Q: What is the target?

A: A Bacillus protein annotated as a group-specific protein, or possibly one domain of it.

Q: And the site for the minibinder? These are the sequences.

Target: MNFILHGSKYTVLASVFDSFQGREKEFNWLITDMENVAHQEEKLIRDYPKMSHPIVWIAGEDLSNLVKKYNPQFIWGVLSAFDKSINIDINNLLVEPYANGNEGLWVPSPNIQHPQAKLEIVCWDSYVTLFFSKDEDIDDKFQDYFKSAKKLDF

Starting binder: MTVEEKTIEKILSIALEIMEDMHKKGVDLGSVKGFMALAFPVSKLFNKLFSEAQKELKSSGKKLLSEDTIRLARKERAEKFEKLYEDFLKANQ

Here is the predicted structure of the unmutated complex.
Amino acid sequence: MNFILHGSKYTVLASVFDSFQGREKEFNWLITDMENVAHQEEKLIRDYPKMSHPIVWIAGEDLSNLVKKYNPQFIWGVLSAFDKSINIDINNLLVEPYANGNEGLWVPSPNIQHPQAKLEIVCWDSYVTLFFSKDEDIDDKFQDYFKSAKKLDF
Amino acid sequence: MTVEEKTIEKILSIALEIMEDMHKKGVDLGSVKGFMALAFPVSKLFNKLFSEAQKELKSSGKKLLSEDTIRLARKERAEKFEKLYEDFLKANQ
């Protein structure tokens, strides 16, 4: 199922990951088209040097921890989740998901951009979060946590 | 006020006009479809007006806004737009 959350508090992603009840740690994550703001940006980059690069391949455990500790707000970004058995070569991406300027997100049936991803979180312009999921258990968890979340269907 | 603060205020004023126009045309701004139709133009408005502000600064020989200033301004505009949108929905339920 696919969802939309409206509000700048959701592009910090701490509550989105809380809704997954730790399931985000089961994946490795590709982050593309990233622009973020963090109060402790220098400490964030020191602890997670990968976050200084335009394309990030990061374990779900590390991503969950940095989001909780440093609360970066994603002005732009697509966070694509992959089963741990899948290896993504960030130097040779066949698909590079993007949010900024992507008109394909604003059509009646938008989809996950990376064909191998199980989940995608789109942080759009600081105040919109789109969530695309192929995992029914995560769908249930997300809906239970976010009673105000609306299905992305227009 | 700073250039970025003035630009944010202009963006919010125009965004309110867009919401008022959509509401008059019968668009349910609280619906997914209505919100999605609003979100994209408001994002474009930020880019347009900050580009115009940078051009004006350059042509006046003034210091350009830094990338960090623009990044923080986008965040501030988003927070203020969120409140404007929520207040609009409450006033027009």

A: The binder's second and third helices lie across the target's strands and loops, meeting aromatic residues such as Trp106, Trp124 and Tyr127, and acidic ones such as Glu35 and Asp125. All structures and binding effects here are computed predictions, not measurements.

Q: The binder's Phe40 touches the target's Glu103, Trp106 and Trp124, while its Glu56 has no lasting contact. How does Phe40Gln + Glu56Ser affect binding?

A: Predicted binding is essentially unaltered, so the starting design stays. Gln40 still meets both tryptophans and hydrogen-bonds to Glu103, perhaps offsetting the lost ring. Ser56 stays clear of the target.

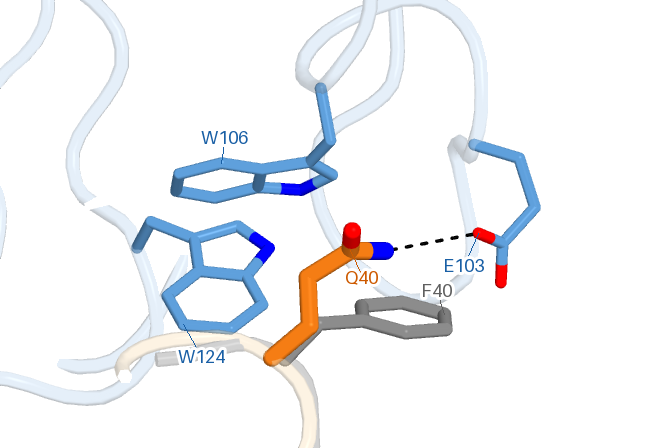
Phe40Gln beside the target's Glu103, Trp106 and Trp124, with the old side chain gray, the new one orange and target residues blue. Only one of the repeated predictions is pictured each time, with dashes for its possible hydrogen bonds; the text counts only contacts that most of the models share.

Q: Lys75 hydrogen-bonds to the target's Gln73, and Ala78 rests against its Tyr127. What's the likely effect of Lys75Glu + Ala78Gln?

A: Likely a large loss in binding. No reliable bound arrangement emerges, so there are no contacts to interpret. Added negative charge may suit this acidic surface poorly, or glutamine may crowd Tyr127.

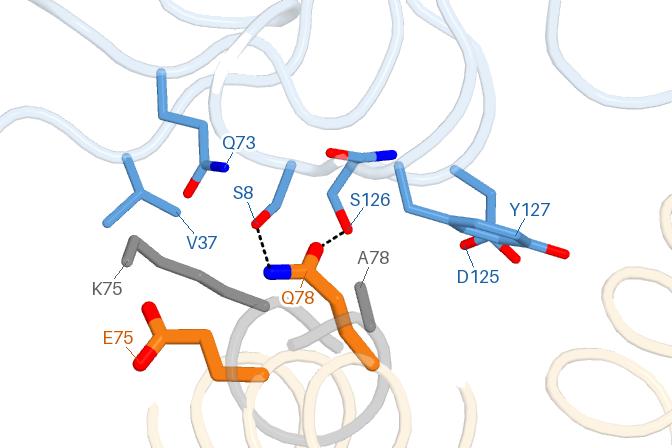
Lys75Glu + Ala78Gln with the target's Gln73, Asp125 and Tyr127.

Q: Val32 touches the target's Ile4, Lys150 and Phe154. Arg74 touches its Ile75 and Trp76 and forms a salt bridge with Asp125. Is Val32Trp + Arg74Val harmful or helpful?

A: Harmful, the predictions say. Trp32 reaches the target's Leu130 and Leu152 but leaves Lys150, and the binder's Met36 loses Leu152 and Phe154. Val74 keeps only Ile75. The lost salt bridge, tryptophan's bulk, or both could be responsible.

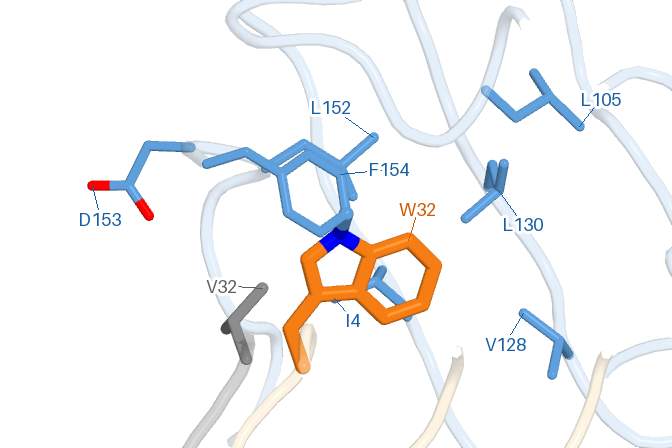
Val32Trp with the target's Ile4, Leu130, Leu152 and Phe154.

Q: Met36 lies against the target's Trp106, Leu152 and Phe154. Does the Met36Ile mutant bind more tightly than the best design so far?

A: No, about as tightly in the model. Ile36 loses Leu152 but keeps both aromatic partners, which seems to be enough.

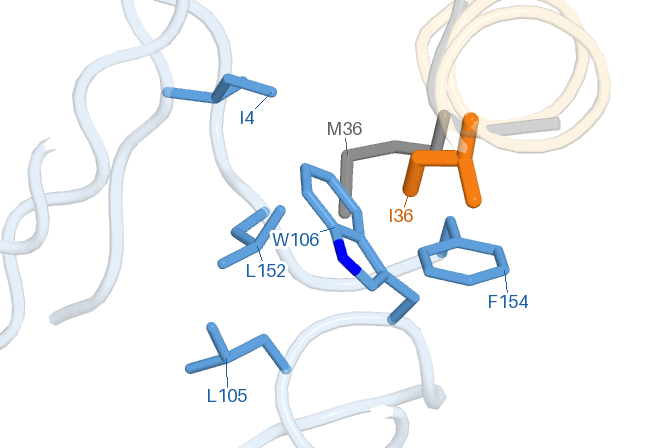
Met36Ile with the target's Trp106, Leu152 and Phe154.

Q: Phe35 contacts the target's Ile4, His6, Tyr127 and Val128. Characterise the effect of Phe35Ala.

A: Computed binding hardly changes. Ala35 retains only His6, so the ring appears dispensable. A new backbone hydrogen bond from the binder's Ala39 to the target's Trp124 may compensate.

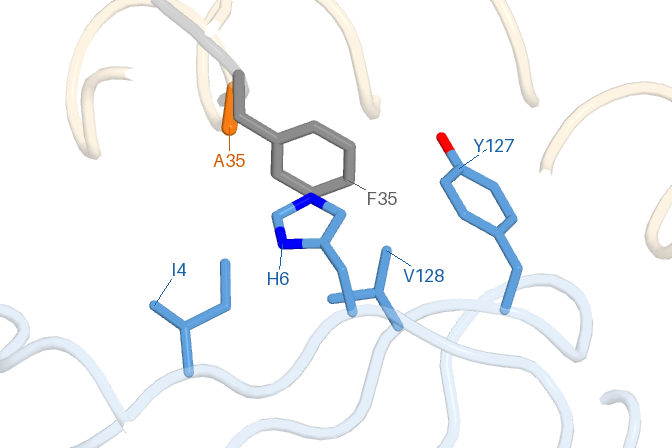
Phe35Ala with the target's Ile4, His6, Tyr127 and Val128.

Q: Lys75 still has its hydrogen bond to the target's Gln73. What's the likely effect of Lys75Val?

A: Likely a large gain in binding, and this becomes the best design so far. Val75 gives up the hydrogen bond but nestles against the target's Gln73 and Ile75. A compact nonpolar side chain probably suits this spot better than a long, charged one.

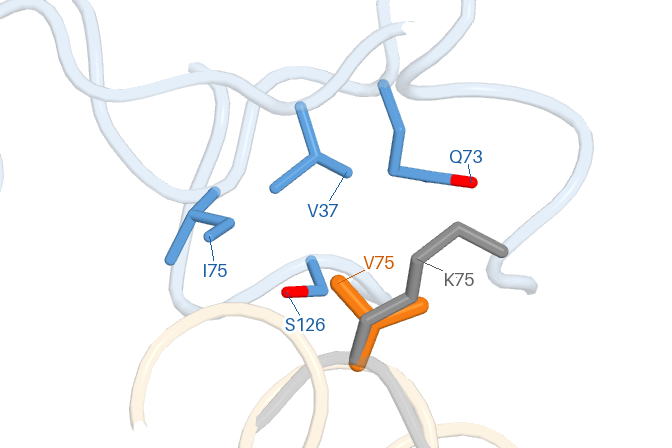
Lys75Val with the target's Val37, Gln73 and Ile75.

Q: With Val75 in place, Ala39 touches the target's Trp106, and Phe40 its Glu103, Trp106 and Trp124. Does Ala39Ser + Phe40Tyr harm or help?

A: Neither; it is predicted to be roughly neutral. Ser39 adds a backbone hydrogen bond to Tyr127, while Tyr40 keeps the tryptophans and loses Glu103. These modest changes in shape may balance out.

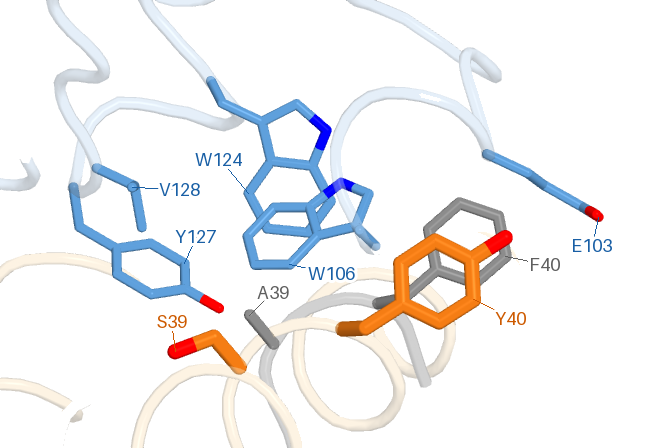
Ala39Ser + Phe40Tyr with the target's Trp106, Trp124 and Tyr127.

Q: Phe40 has those same partners, and Ser43 touches the target's Trp124 and hydrogen-bonds to Asp125. Does Phe40Gln + Ser43His tighten binding?

A: No, the expected strength is much the same. Gln40 keeps only Trp106. His43 loses the hydrogen bond but lies against the target's Trp76 and Trp124, possibly a fair exchange.

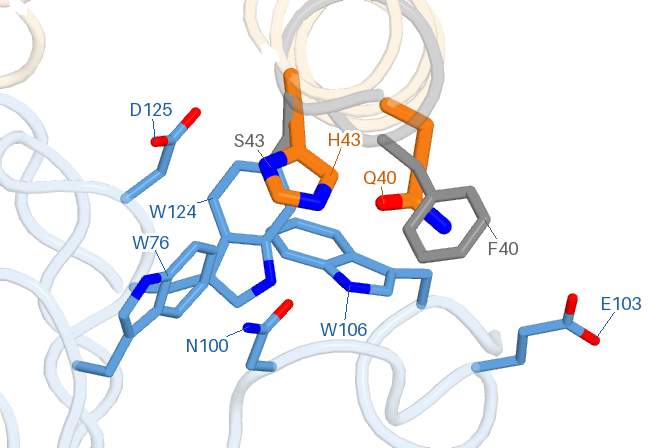
Phe40Gln + Ser43His with the target's Trp76, Trp106, Trp124 and Asp125.

Q: Ser43 still meets the target's Trp124 and Asp125, and Tyr85 touches its His6. Characterise Ser43Thr + Tyr85Trp.

A: Modelled binding stays about level. Thr43 preserves the hydrogen bond and adds Trp76, while Trp85 still meets His6. Both seem to do their predecessors' jobs.

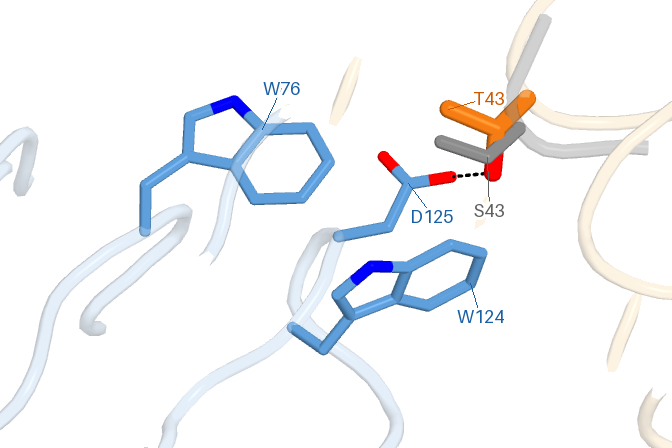
Ser43Thr with the target's Trp76, Trp124 and Asp125.

Q: Ser43 is as before. Arg71 touches the target's Glu35, Val37 and Ile75, hydrogen-bonds to the Asn36 backbone and pairs with Glu41. What's the likely effect of Ser43Asn + Arg71Lys?

A: Likely a gain, and both edits carry forward. Asn43 keeps the hydrogen bond to Asp125 and lies more closely against it. Lys71 retains arginine's partners except Glu41. The contacts don't clearly explain the gain, and neither edit can be credited alone.

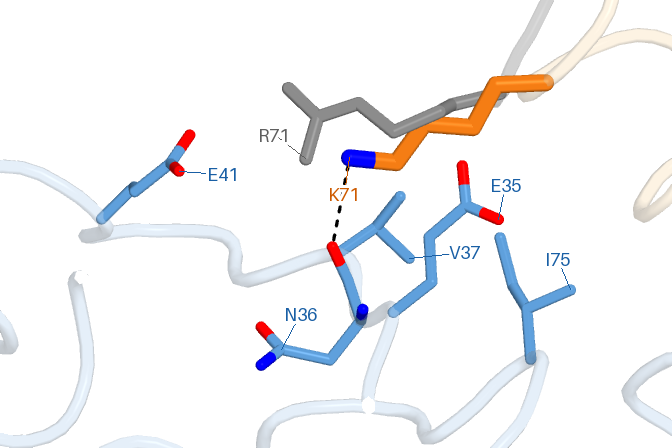
Arg71Lys with the target's Glu35, Asn36, Val37, Glu41 and Ile75.

Q: The binder's Gln54 makes no persistent contact with the target. Is Gln54Asn harmful or helpful?

A: Neither, by prediction. Asn54 is also away from the interface, which probably explains it.

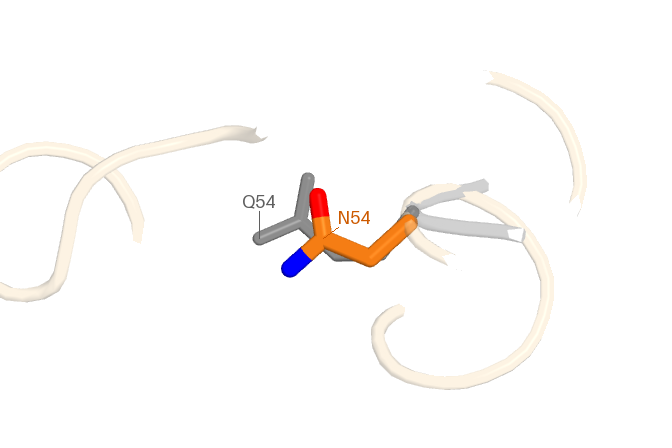
Gln54Asn, with no target residue near enough to draw.

Q: Phe81 touches the target's Tyr127, and Glu82 now touches its Gly7 and Tyr127. Does Phe81Leu + Glu82Asp bind more tightly than the best design so far?

A: Yes, more tightly in the prediction, and both edits are kept. Leu81 stays on Tyr127, while Asp82 hydrogen-bonds to the side chain and backbone of the target's Ser8, as Glu82 did in the starting design. The binder's Ala39 and Val42 also engage Tyr127. Together, the smaller side chains may let the helices settle better.

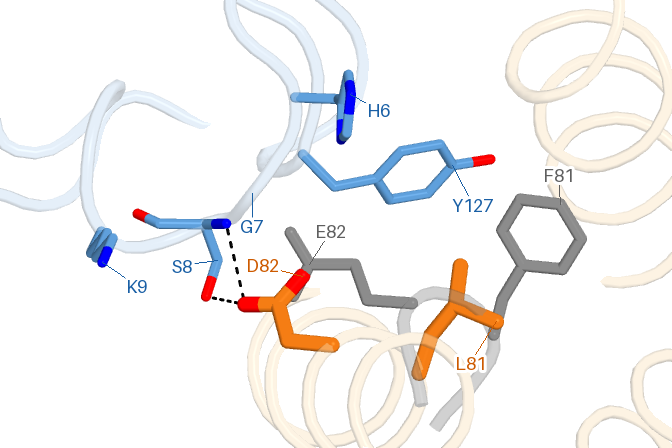
Phe81Leu + Glu82Asp with the target's Gly7, Ser8 and Tyr127.

Q: Met36 now meets the target's Ile4, Trp106, Val128 and Phe154, and Asp82 holds its Ser8. Characterise Met36Phe + Asp82Pro.

A: Predicted binding suffers greatly. Phe36 trades Val128 for Leu152, and Pro82 loses the hydrogen bonds to Ser8. Proline may also distort the third helix, though the bulkier Phe36 could share the blame.

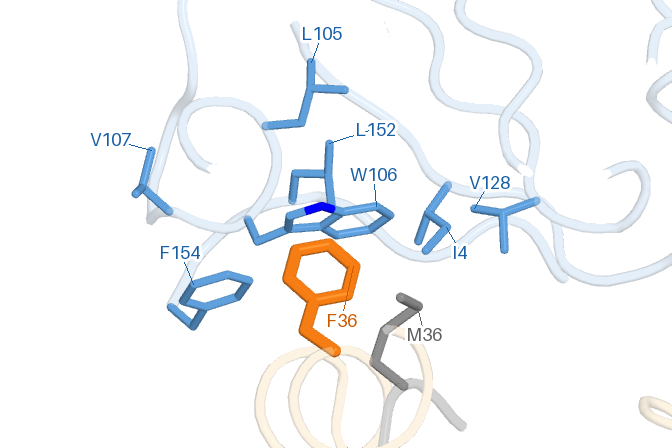
Met36Phe with the target's Ile4, Trp106, Val128, Leu152 and Phe154.

Q: Ala39 makes a backbone hydrogen bond to the target's Tyr127. Arg77 touches that tyrosine and grips Asp125 through a salt bridge and a hydrogen bond to its backbone. What's the likely effect of Ala39Thr + Arg77Phe?

A: Likely a large loss. Phe77 makes no stable contact, and Thr39 touches Trp124 and Tyr127 without the hydrogen bond. The binder's Val42 and Asn43 also lose their links to Tyr127. Losing the charge pair plausibly hurts, and threonine's branching may too.

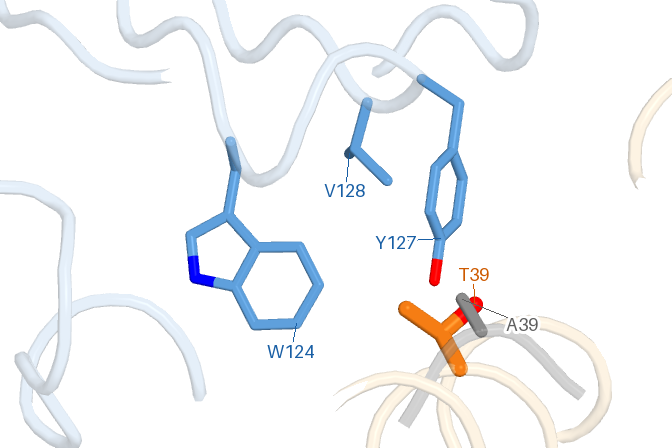
Ala39Thr with the target's Trp124, Tyr127 and Val128.

Q: Lys71 lies against the target's Glu35, Val37 and Ile75, and Arg77 still holds its Asp125 and Tyr127. Is Lys71Glu + Arg77Val harmful or helpful?

A: It is predicted to be harmful. Glu71 brings a like charge close to Glu35, and Val77 loses touch with the target. Repulsion and the missing salt bridge could each contribute.

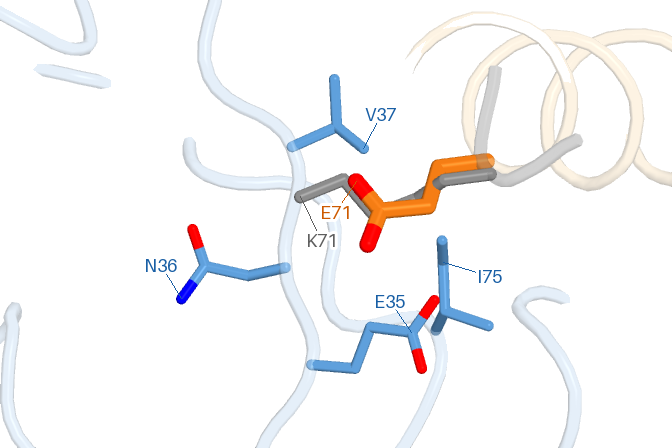
Lys71Glu with the target's Glu35, Val37 and Ile75.

Q: Which design is best overall?

A: The one carrying Ser43Asn + Arg71Lys + Lys75Val + Phe81Leu + Glu82Asp. It is predicted to bind far better than the start, with a confidently modelled interface.

Final binder: MTVEEKTIEKILSIALEIMEDMHKKGVDLGSVKGFMALAFPVNKLFNKLFSEAQKELKSSGKKLLSEDTIKLARVERAEKLDKLYEDFLKANQ

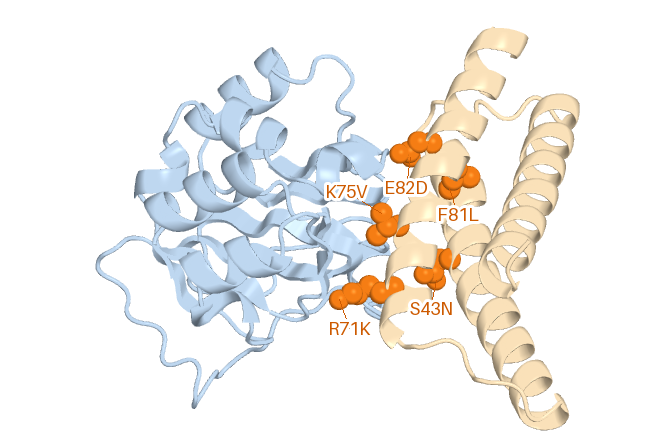
The final complex, with the target pale blue, the binder pale orange and the changed side chains as orange spheres.

Q: What does this target want from a binder?

A: The predictions most clearly favor a compact nonpolar residue at binder position 75, against the target's Val37, Gln73 and Ile75. They also favor positive charges at 74 and 77 facing its Asp125, Lys71 beside its Glu35, Asn43 bonding to its Asp125, and Leu81 with Asp82 by its Tyr127 and Ser8, although that evidence comes from paired edits.

Nonpolar binder residues at 32 and 36 cover the target's Ile4 and Phe154, and small ones at 39 and 78 fit against its Tyr127. Binder positions 35 and 40 tolerate considerable change.

The predictions argue against acids at 71 or 75, removing the arginines at 74 or 77, proline at 82, and extra bulk at 32, 36, 39 or 78, though each of these is seen only alongside a second edit.